# Antibody Fv interactions with FtsZ

The target was cell division protein FtsZ from Enterobacterales.

Target sequence: MYGTALMPRHAVVPGTMIKHKGKYWRASANLEKGLYALTPSEVTRINSDTIEVMLNQRGLPLIN

Starting Fv, numbered sequentially along each chain: VH: EVQLVESGGGLVQPGGSLRLSCAASGFTFSSYLMHWVRQAPGKGLEWVASIDIDGDFTSYADSVKGRFTISADTSKNTAYLQMNSLRAEDTAVYYCARGPDTSSDTWLGGQMEYWGQGTLVTVSS VL: DIQMTQSPSSLSASVGDRVTITCRASQSVLINNLAWYQQKPGKAPKLLIYSASTLQSGVPSRFSGSRSGTDFTLTISSLQPEDFATYYCQQLDYSFTWTFGQGTKVELK

Structure prediction before any mutation:
Amino acid sequence: MYGTALMPRHAVVPGTMIKHKGKYWRASANLEKGLYALTPSEVTRINSDTIEVMLNQRGLPLIN
Amino acid sequence: EVQLVESGGGLVQPGGSLRLSCAASGFTFSSYLMHWVRQAPGKGLEWVASIDIDGDFTSYADSVKGRFTISADTSKNTAYLQMNSLRAEDTAVYYCARGPDTSSDTWLGGQMEYWGQGTLVTVSS
Amino acid sequence: DIQMTQSPSSLSASVGDRVTITCRASQSVLINNLAWYQQKPGKAPKLLIYSASTLQSGVPSRFSGSRSGTDFTLTISSLQPEDFATYYCQQLDYSFTWTFGQGTKVELK
């Protein structure tokens, strides 16, 4: 609920909540060929240079 | 027609090594998540390892981590399971299975739709 | 670290019976990544249901899957002779671990 920010893909750590293609995902393995992320039903591999991450109340990436 | 054919099973002593092969045909091999699943005699199914070939991603069960390596050779449409430091409890029929098409933007990650007929590995003194 | 607890471990039933098998997840995640498999002796497993409730192509409609909380259920509405087999649930967690239940053997009474 505290907004989002773009960050470099290589800086996204596992557990970071991200927004991608109109959905919210939990980031997982982050590899040279992409960042893996999951919802309860879906998996994606994201190779964009930047990732829209959700922010916590302190304005930092929300990590679950 | 999708086909998966495992080979390379056999009798091996504890501490030994063995490489299993899964020859794939009837689909675009590099586009799919591939799995190894084993079943000890009279026991249930146990997931061993998976590879997302296009993404260079691998995942392993804790019971085999550090001893087994999954890999693929797209020029031969073949997945491999290199098994080192074998133990008696690794005795099982080893199946390869095809998971979802990972070349899409999103996929369903849980199902293993096509299975080979398995290859038996026996680890015994 | 999601564990799948499958119950019962075995059951005896007659042709025509309604059979219910339960798989419980240790956490309430991955609702749509649960699959059910049928395995007959000496054969590879066969996918029956994926995404908790979606019937795989070619599987008879007497098979169905459902969810209540962390409990996932496979139901065979009217057991047929070819349905005597062992059934497994399987799920994927956020750490990319695939986990099978321990299996339920369905035997002729």
């Amino acid at each position: 609920m505290y907004g989002t920010a773009l960050m470099p893909r290589h800086a996204v750590v596992p557990g970071t909540m991200i927004k991608h293609k109109g959905k919210y995902w939990r980031a997982s393995a982050n590899l040279e060929k992409g960042l893996y992320a999951l919802t309860p039903s879906e998996v994606t591999r994201i190779n964009s240079d930047t990732i829209e991450v959700m922010l916590n109340q302190r304005g930092l990436p929300l990590i679950n | 027609e999708v086909q998966l054919v495992e080979s390379g099973g056999g009798l091996v002593q504890p501490g030994g090594s063995l490489r299993l092969s899964c020859a794939a045909s009837g689909f675009t091999f590099s586009s799919y998540l591939m799995h190894w699943v084993r079943q000890a005699p009279g026991k249930g199914l146990e997931w061993v390892a998976s590879i997302d070939i296009d993404g260079d991603f691998t995942s392993y069960a804790d019971s085999v981590k550090g001893r087994f390596t999954i890999s693929a050779d797209t020029s031969k449409n073949t997945a491999y399971l290199q098994m080192n430091s074998l133990r008696a409890e690794d005795t099982a029929v080893y199946y390869c299975a095809r998971g979802p098409d990972t070349s899409s933007d999103t996929w369903l990650g849980g199902q293993m739709e096509y299975w080979g007929q398995g290859t038996l590995v026996t680890v015994s003194s | 670290d999601i564990q799948m607890t499958q119950s019962p471990s075995s059951l005896s039933a007659s042709v025509g019976d309604r059979v219910t098998i339960t798989c419980r997840a240790s956490q309430s995640v991955l609702i749509n990544n649960l699959a059910w498999y049928q395995q007959k002796p000496g054969k590879a497993p066969k996918l029956l249901i994926y995404s908790a409730s979606t019937l795989q192509s070619g599987v008879p409609s007497r098979f169905s899957g459902s969810r209540s909380g962390t409990d996932f259920t496979l139901t065979i509405s009217s057991l047929q002779p070819e349905d005597f087999a062992t059934y497994y649930c399987q799920q994927l967690d956020y750490s990319f671990t695939w986990t099978f239940g321990q299996g339920t053997k369905v035997e002729l009474k």

All structures and binding effects were computed predictions rather than measurements.

## CDR-H2 and neighbouring loops

The first candidate combined heavy-chain Asp52Thr + Leu108Phe with light-chain Leu92Ile. Asp52 had packed against and hydrogen-bonded to target Tyr36 and formed a salt bridge with target Arg45, while both leucines made only marginal contact. Predicted affinity decreased sharply relative to the starting design, which remained the incumbent. No reliable complex emerged, possibly because threonine cannot form the salt bridge.

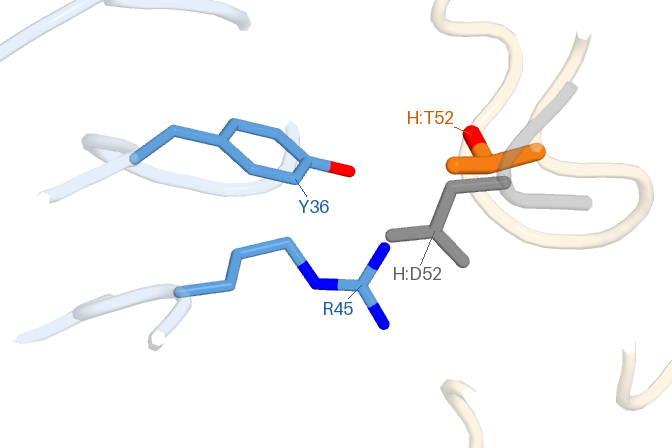
Heavy-chain Asp52Thr near target Tyr36 and Arg45, with the old side chain gray, the new one orange and target residues blue. The close-ups each come from a single predicted structure, whose polar contacts are dashed; only those that persist from model to model count as bonds in the text.

Heavy-chain Phe57Glu + light-chain Leu30Arg replaced residues that rested on target Ala29, Leu31 and Tyr36 and on target Pro40, respectively. Predicted affinity turned out lower. The binding mode was uncertain, but either charge could have been a poor match for these nonpolar surfaces.

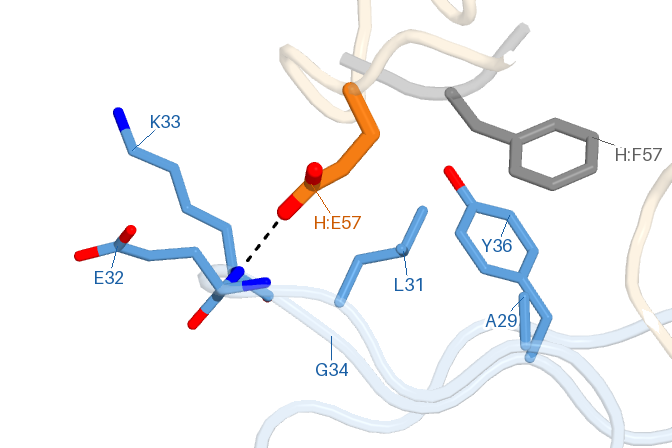
Heavy-chain Phe57Glu near target Ala29, Leu31 and Tyr36.

Heavy-chain Leu108Ile + Gly109Asn altered residues that grazed target Ser41 and Glu42 and target Val43, respectively. This sequence was predicted to bind far more loosely. It had no dependable pose, and the sparse original contacts did not explain the loss.

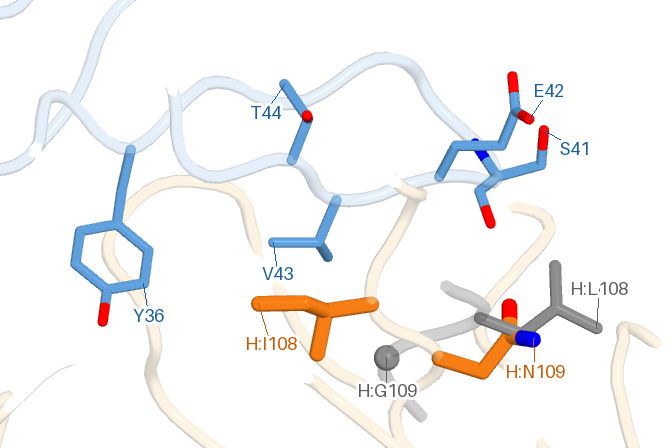
Heavy-chain Leu108Ile + Gly109Asn, overlaid on the earlier pose near target Ser41, Glu42 and Val43.

Heavy-chain Asp52Trp + Phe57Tyr, with light-chain Ile31Trp, changed both neighbours of target Tyr36 and a residue skimming target Pro40. The modelled complex was likely much looser than the incumbent's. Its geometry was unresolved, though lost charge or added bulk at heavy-chain position 52 could have contributed.

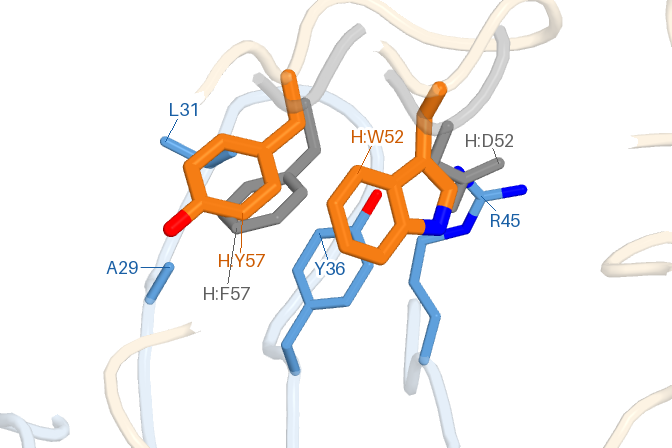
Heavy-chain Asp52Trp + Phe57Tyr near target Ala29, Leu31, Tyr36 and Arg45.

## CDR-L3 and CDR-H3

Light-chain Phe96Asn removed a ring that lay against target Ser28, Tyr36, Leu38 and Val43. The outcome was a large predicted loss of binding, with no credible pose. A small polar amide probably could not substitute for hydrophobic packing on this patch.

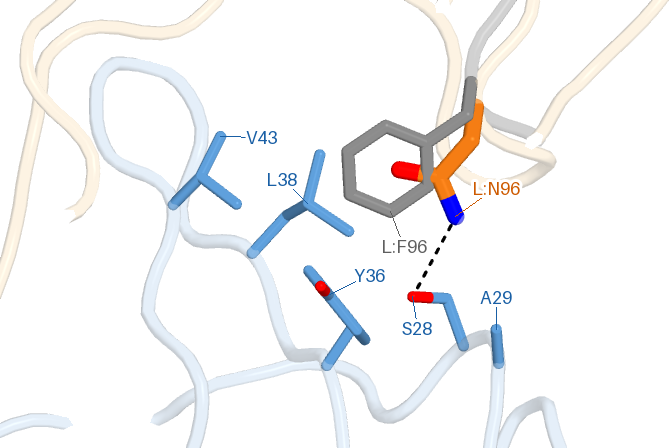
Light-chain Phe96Asn near target Ser28, Tyr36, Leu38 and Val43.

Heavy-chain Asp52Pro accompanied light-chain Asp93Phe + Tyr94Asn. Asp52 had engaged target Tyr36 and Arg45, and Asp93 had brushed target Leu38. Tyr94 had packed on target Arg26 and Leu38, with a backbone hydrogen bond to target Ser28. Computed affinity fell steeply. The complex could not be placed reliably, and losing either the salt bridge or the ring might have been responsible.

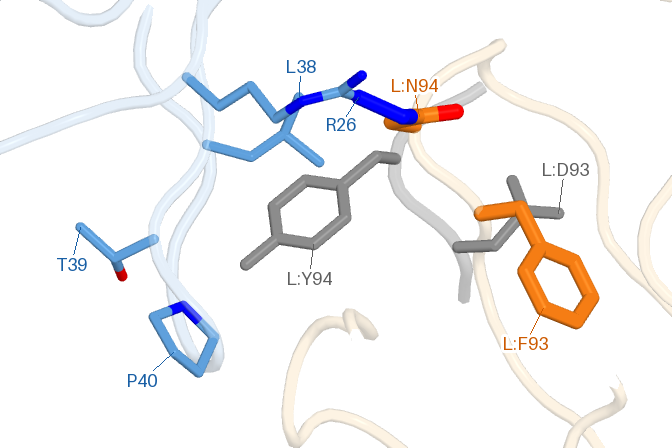
Light-chain Asp93Phe + Tyr94Asn near target Arg26, Leu38 and Pro40.

Heavy-chain Gly109Asn was next tested alone, at a position that scarcely reached target Val43. Predicted affinity turned out far lower, again without a trustworthy pose. This swap was therefore enough to account for the earlier loss alongside Leu108Ile. The loop may need glycine's small size or backbone freedom.

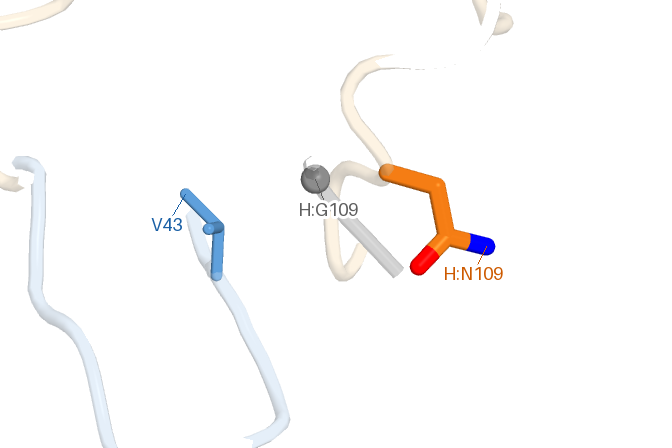
Heavy-chain Gly109Asn near target Val43.

## CDR-H2 and the light-chain contacts

Heavy-chain Asp54Leu was combined with light-chain Asn32Tyr + Tyr94Trp. Asp54 had formed a salt bridge with target Arg45, Asn32 had touched target Ser41, and Tyr94 had contacted target Arg26, Ser28 and Leu38. The sequence was predicted to bind more tightly and became the incumbent.

Trp94 kept the tyrosine's contacts and also reached target Thr39. Tyr32 packed on target Pro40 and made a backbone-to-backbone hydrogen bond with it. Leu54 gave up the salt bridge, while heavy-chain Thr102 gained a backbone hydrogen bond to target Arg45. Broader aromatic packing plausibly helped, although no swap was isolated.

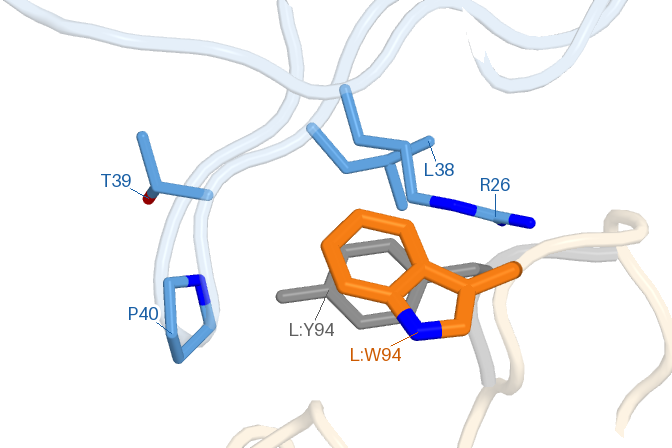
Light-chain Tyr94Trp near target Arg26, Leu38, Thr39 and Pro40.

Heavy-chain Gly55Leu + light-chain Leu30Lys changed a glycine lying close to target Leu31, Lys33, Tyr36 and Arg45, and a leucine grazing target Arg26 and Pro40. The modelled complex was likely far looser than the incumbent's, and its arrangement was uncertain. Leucine may have crowded the CDR-H2 turn, or lysine may have been repelled by target Arg26.

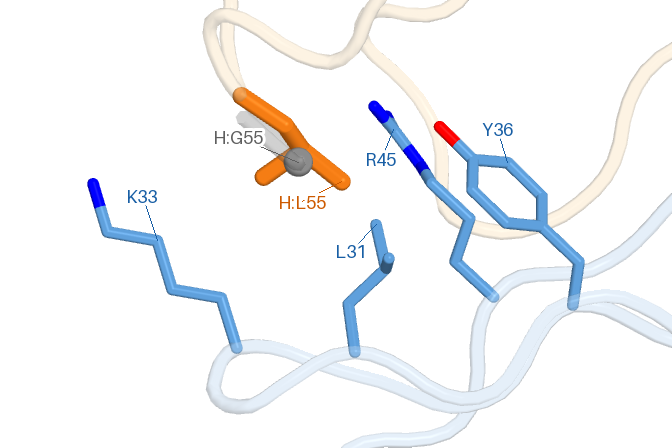
Heavy-chain Gly55Leu near target Leu31, Lys33, Tyr36 and Arg45.

Heavy-chain Asp52Val alone removed the carboxylate that engaged target Tyr36 and Arg45. The result was a large predicted loss of binding, with no reliable pose. Valine offers neither a charge nor a side-chain hydrogen bond, which suggested that the same deficit in charge had hurt the threonine, tryptophan and proline candidates.

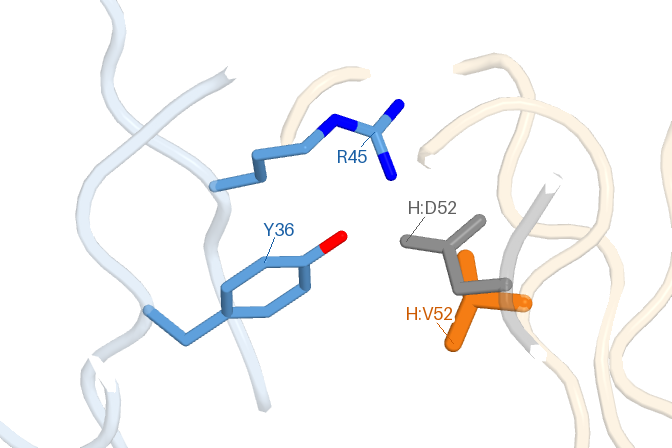
Heavy-chain Asp52Val near target Tyr36 and Arg45.

Heavy-chain Leu54Asp + Trp107Phe, with light-chain Trp94Phe, restored an aspartate at a marginal contact and shrank two rings. Trp107 had packed on target Tyr36 and Val43, pairing backbones with the latter, while Trp94 had covered target Arg26, Leu38 and Thr39. Predicted affinity decreased greatly. No convincing pose remained, perhaps because the smaller rings filled these sites less completely.

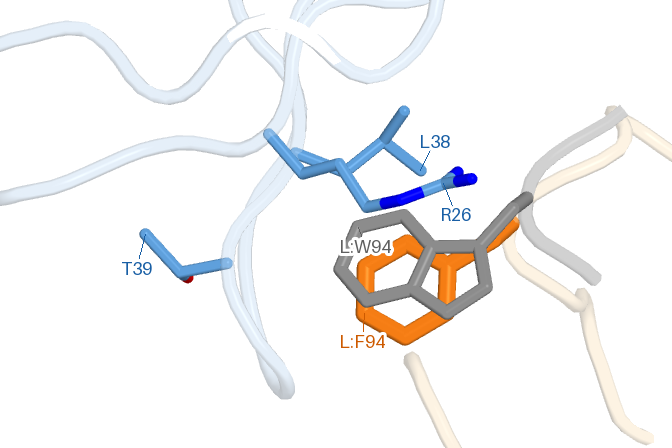
Light-chain Trp94Phe near target Arg26, Leu38 and Thr39.

Heavy-chain Phe57Leu + light-chain Ser95Asp replaced the ring on target Ala29, Leu31 and Tyr36 and a serine at the edge of target Ser28. Predicted affinity turned out higher, and both swaps were carried forward. Leu57 retained the same partners, suggesting that this patch needed a nonpolar group but not a ring. Asp95 remained peripheral, and light-chain Phe96 lost its packing on target Ser28, so the contacts did not explain the gain.

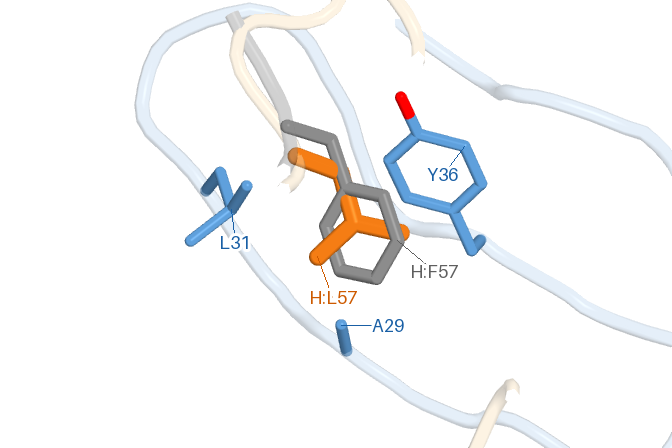
Heavy-chain Phe57Leu near target Ala29, Leu31 and Tyr36.

## CDR-H3, CDR-L1 and CDR-L3

Heavy-chain Leu54Ala + Asp105Leu + Leu108Phe changed two lightly contacting leucines and an aspartate that formed a salt bridge with target Lys21. The sequence was predicted to bind much more loosely than the incumbent.

Leu105 kept a backbone hydrogen bond to target Thr44 and gained packing and backbone pairing with target Arg45, but lost Lys21. Phe108 packed on target Glu42, and Ala54 stayed marginal. Heavy-chain Thr106 traded target Trp25 and Glu42 for Thr44, and heavy-chain Trp107 lost its packing on target Arg45. The missing salt bridge was a plausible, though not isolated, cause.

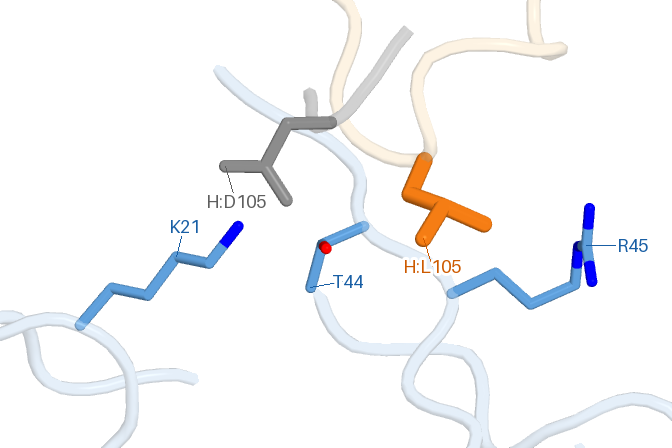
Heavy-chain Asp105Leu near target Lys21, Thr44 and Arg45.

Heavy-chain Leu54Gln + Leu108Asn, with light-chain Asn33Ile, altered residues that only skirted the target, Asn33 lying beside target Pro40 and Ser41. The modelled complex was likely about as tight as the incumbent's, and the swaps were not kept.

Ile33 packed on target Pro40, Ser41 and Glu42, and light-chain Ile31 reached target Arg26, but light-chain Tyr32 lost its backbone hydrogen bond. Gln54 and Asn108 stayed peripheral. Heavy-chain Thr106 shifted as in the preceding candidate, and heavy-chain Asp105 gained backbone pairing with target Arg45. Gains and losses apparently balanced.

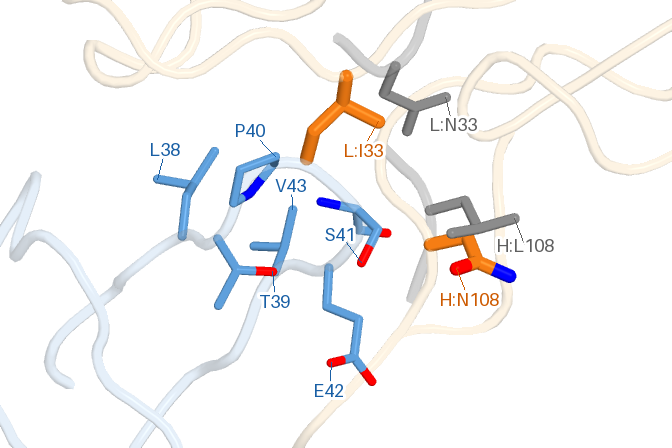
Light-chain Asn33Ile and heavy-chain Leu108Asn near target Pro40, Ser41 and Glu42.

Light-chain Phe96Leu replaced a ring that by then packed only on target Tyr36. The outcome was a predicted gain in binding, making this candidate the incumbent. Leu96 contacted target Ser28, Tyr36 and Leu38. Unlike asparagine it preserved hydrophobic character, and its smaller, branched shape probably fitted better than the ring.

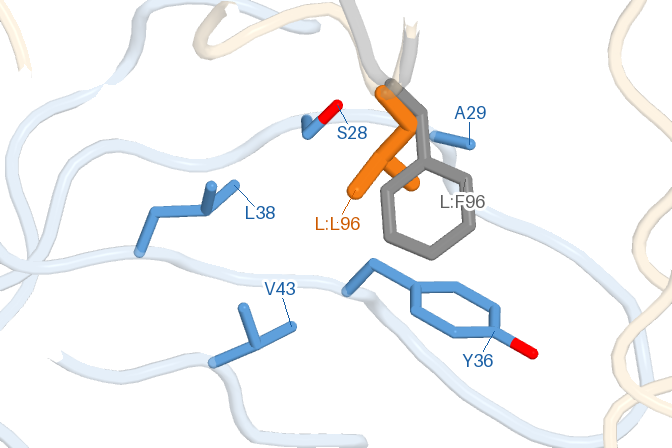
Light-chain Phe96Leu near target Ser28, Tyr36 and Leu38.

Light-chain Leu30Glu placed a charge where leucine had packed on target Leu38 and Pro40. Predicted affinity was roughly maintained, and the incumbent stood. Glu30 only brushed target Pro40, suggesting that the leucine's packing contributed little.

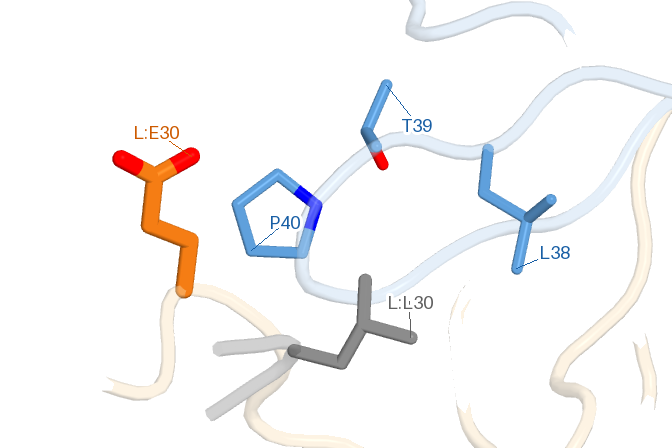
Light-chain Leu30Glu near target Leu38, Thr39 and Pro40.

## The complete interface

The best design carried heavy-chain Asp54Leu + Phe57Leu and light-chain Asn32Tyr + Tyr94Trp + Ser95Asp + Phe96Leu. It was predicted to bind far better than the starting design, with a confidently modelled interface.

Final sequence: VH: EVQLVESGGGLVQPGGSLRLSCAASGFTFSSYLMHWVRQAPGKGLEWVASIDILGDLTSYADSVKGRFTISADTSKNTAYLQMNSLRAEDTAVYYCARGPDTSSDTWLGGQMEYWGQGTLVTVSS VL: DIQMTQSPSSLSASVGDRVTITCRASQSVLIYNLAWYQQKPGKAPKLLIYSASTLQSGVPSRFSGSRSGTDFTLTISSLQPEDFATYYCQQLDWDLTWTFGQGTKVELK

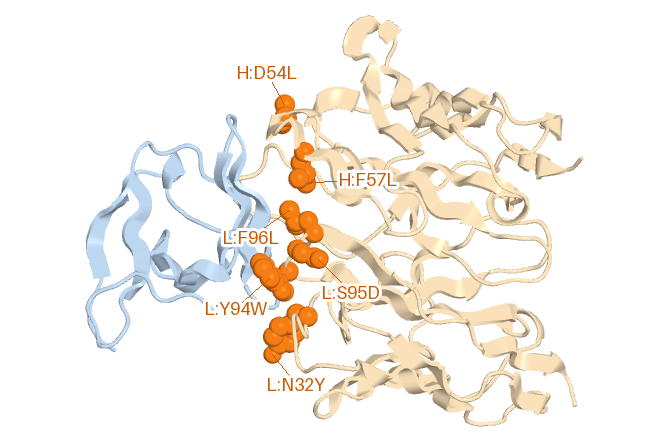
The final complex, with the target pale blue, the binder pale orange and side chains that differ from the start as orange spheres.

The predictions favored nonpolar packing around target Tyr36 and Leu38, supplied by heavy-chain Leu57 and Trp107 and light-chain Leu96. They also favored aromatic residues along the adjoining edge, with light-chain Trp94 on target Arg26 and light-chain Tyr32 on target Pro40, although these were introduced together.

Acidic heavy-chain residues met the target's basic ones: Asp52 paired with Arg45, Asp105 with Lys21 and Asp56 with Lys33. Support was strongest for Asp52, indirect for Asp105 and untested for Asp56. Heavy-chain position 54 did not appear to need a charge.

The predictions argued most clearly against replacing heavy-chain Asp52, putting asparagine in place of heavy-chain Gly109, or placing that small polar residue at light-chain position 96. With less certainty, because other swaps came with them, they disfavored bulk at heavy-chain position 55, charge at heavy-chain position 57, basic residues at light-chain position 30, and phenylalanine in place of either interface tryptophan.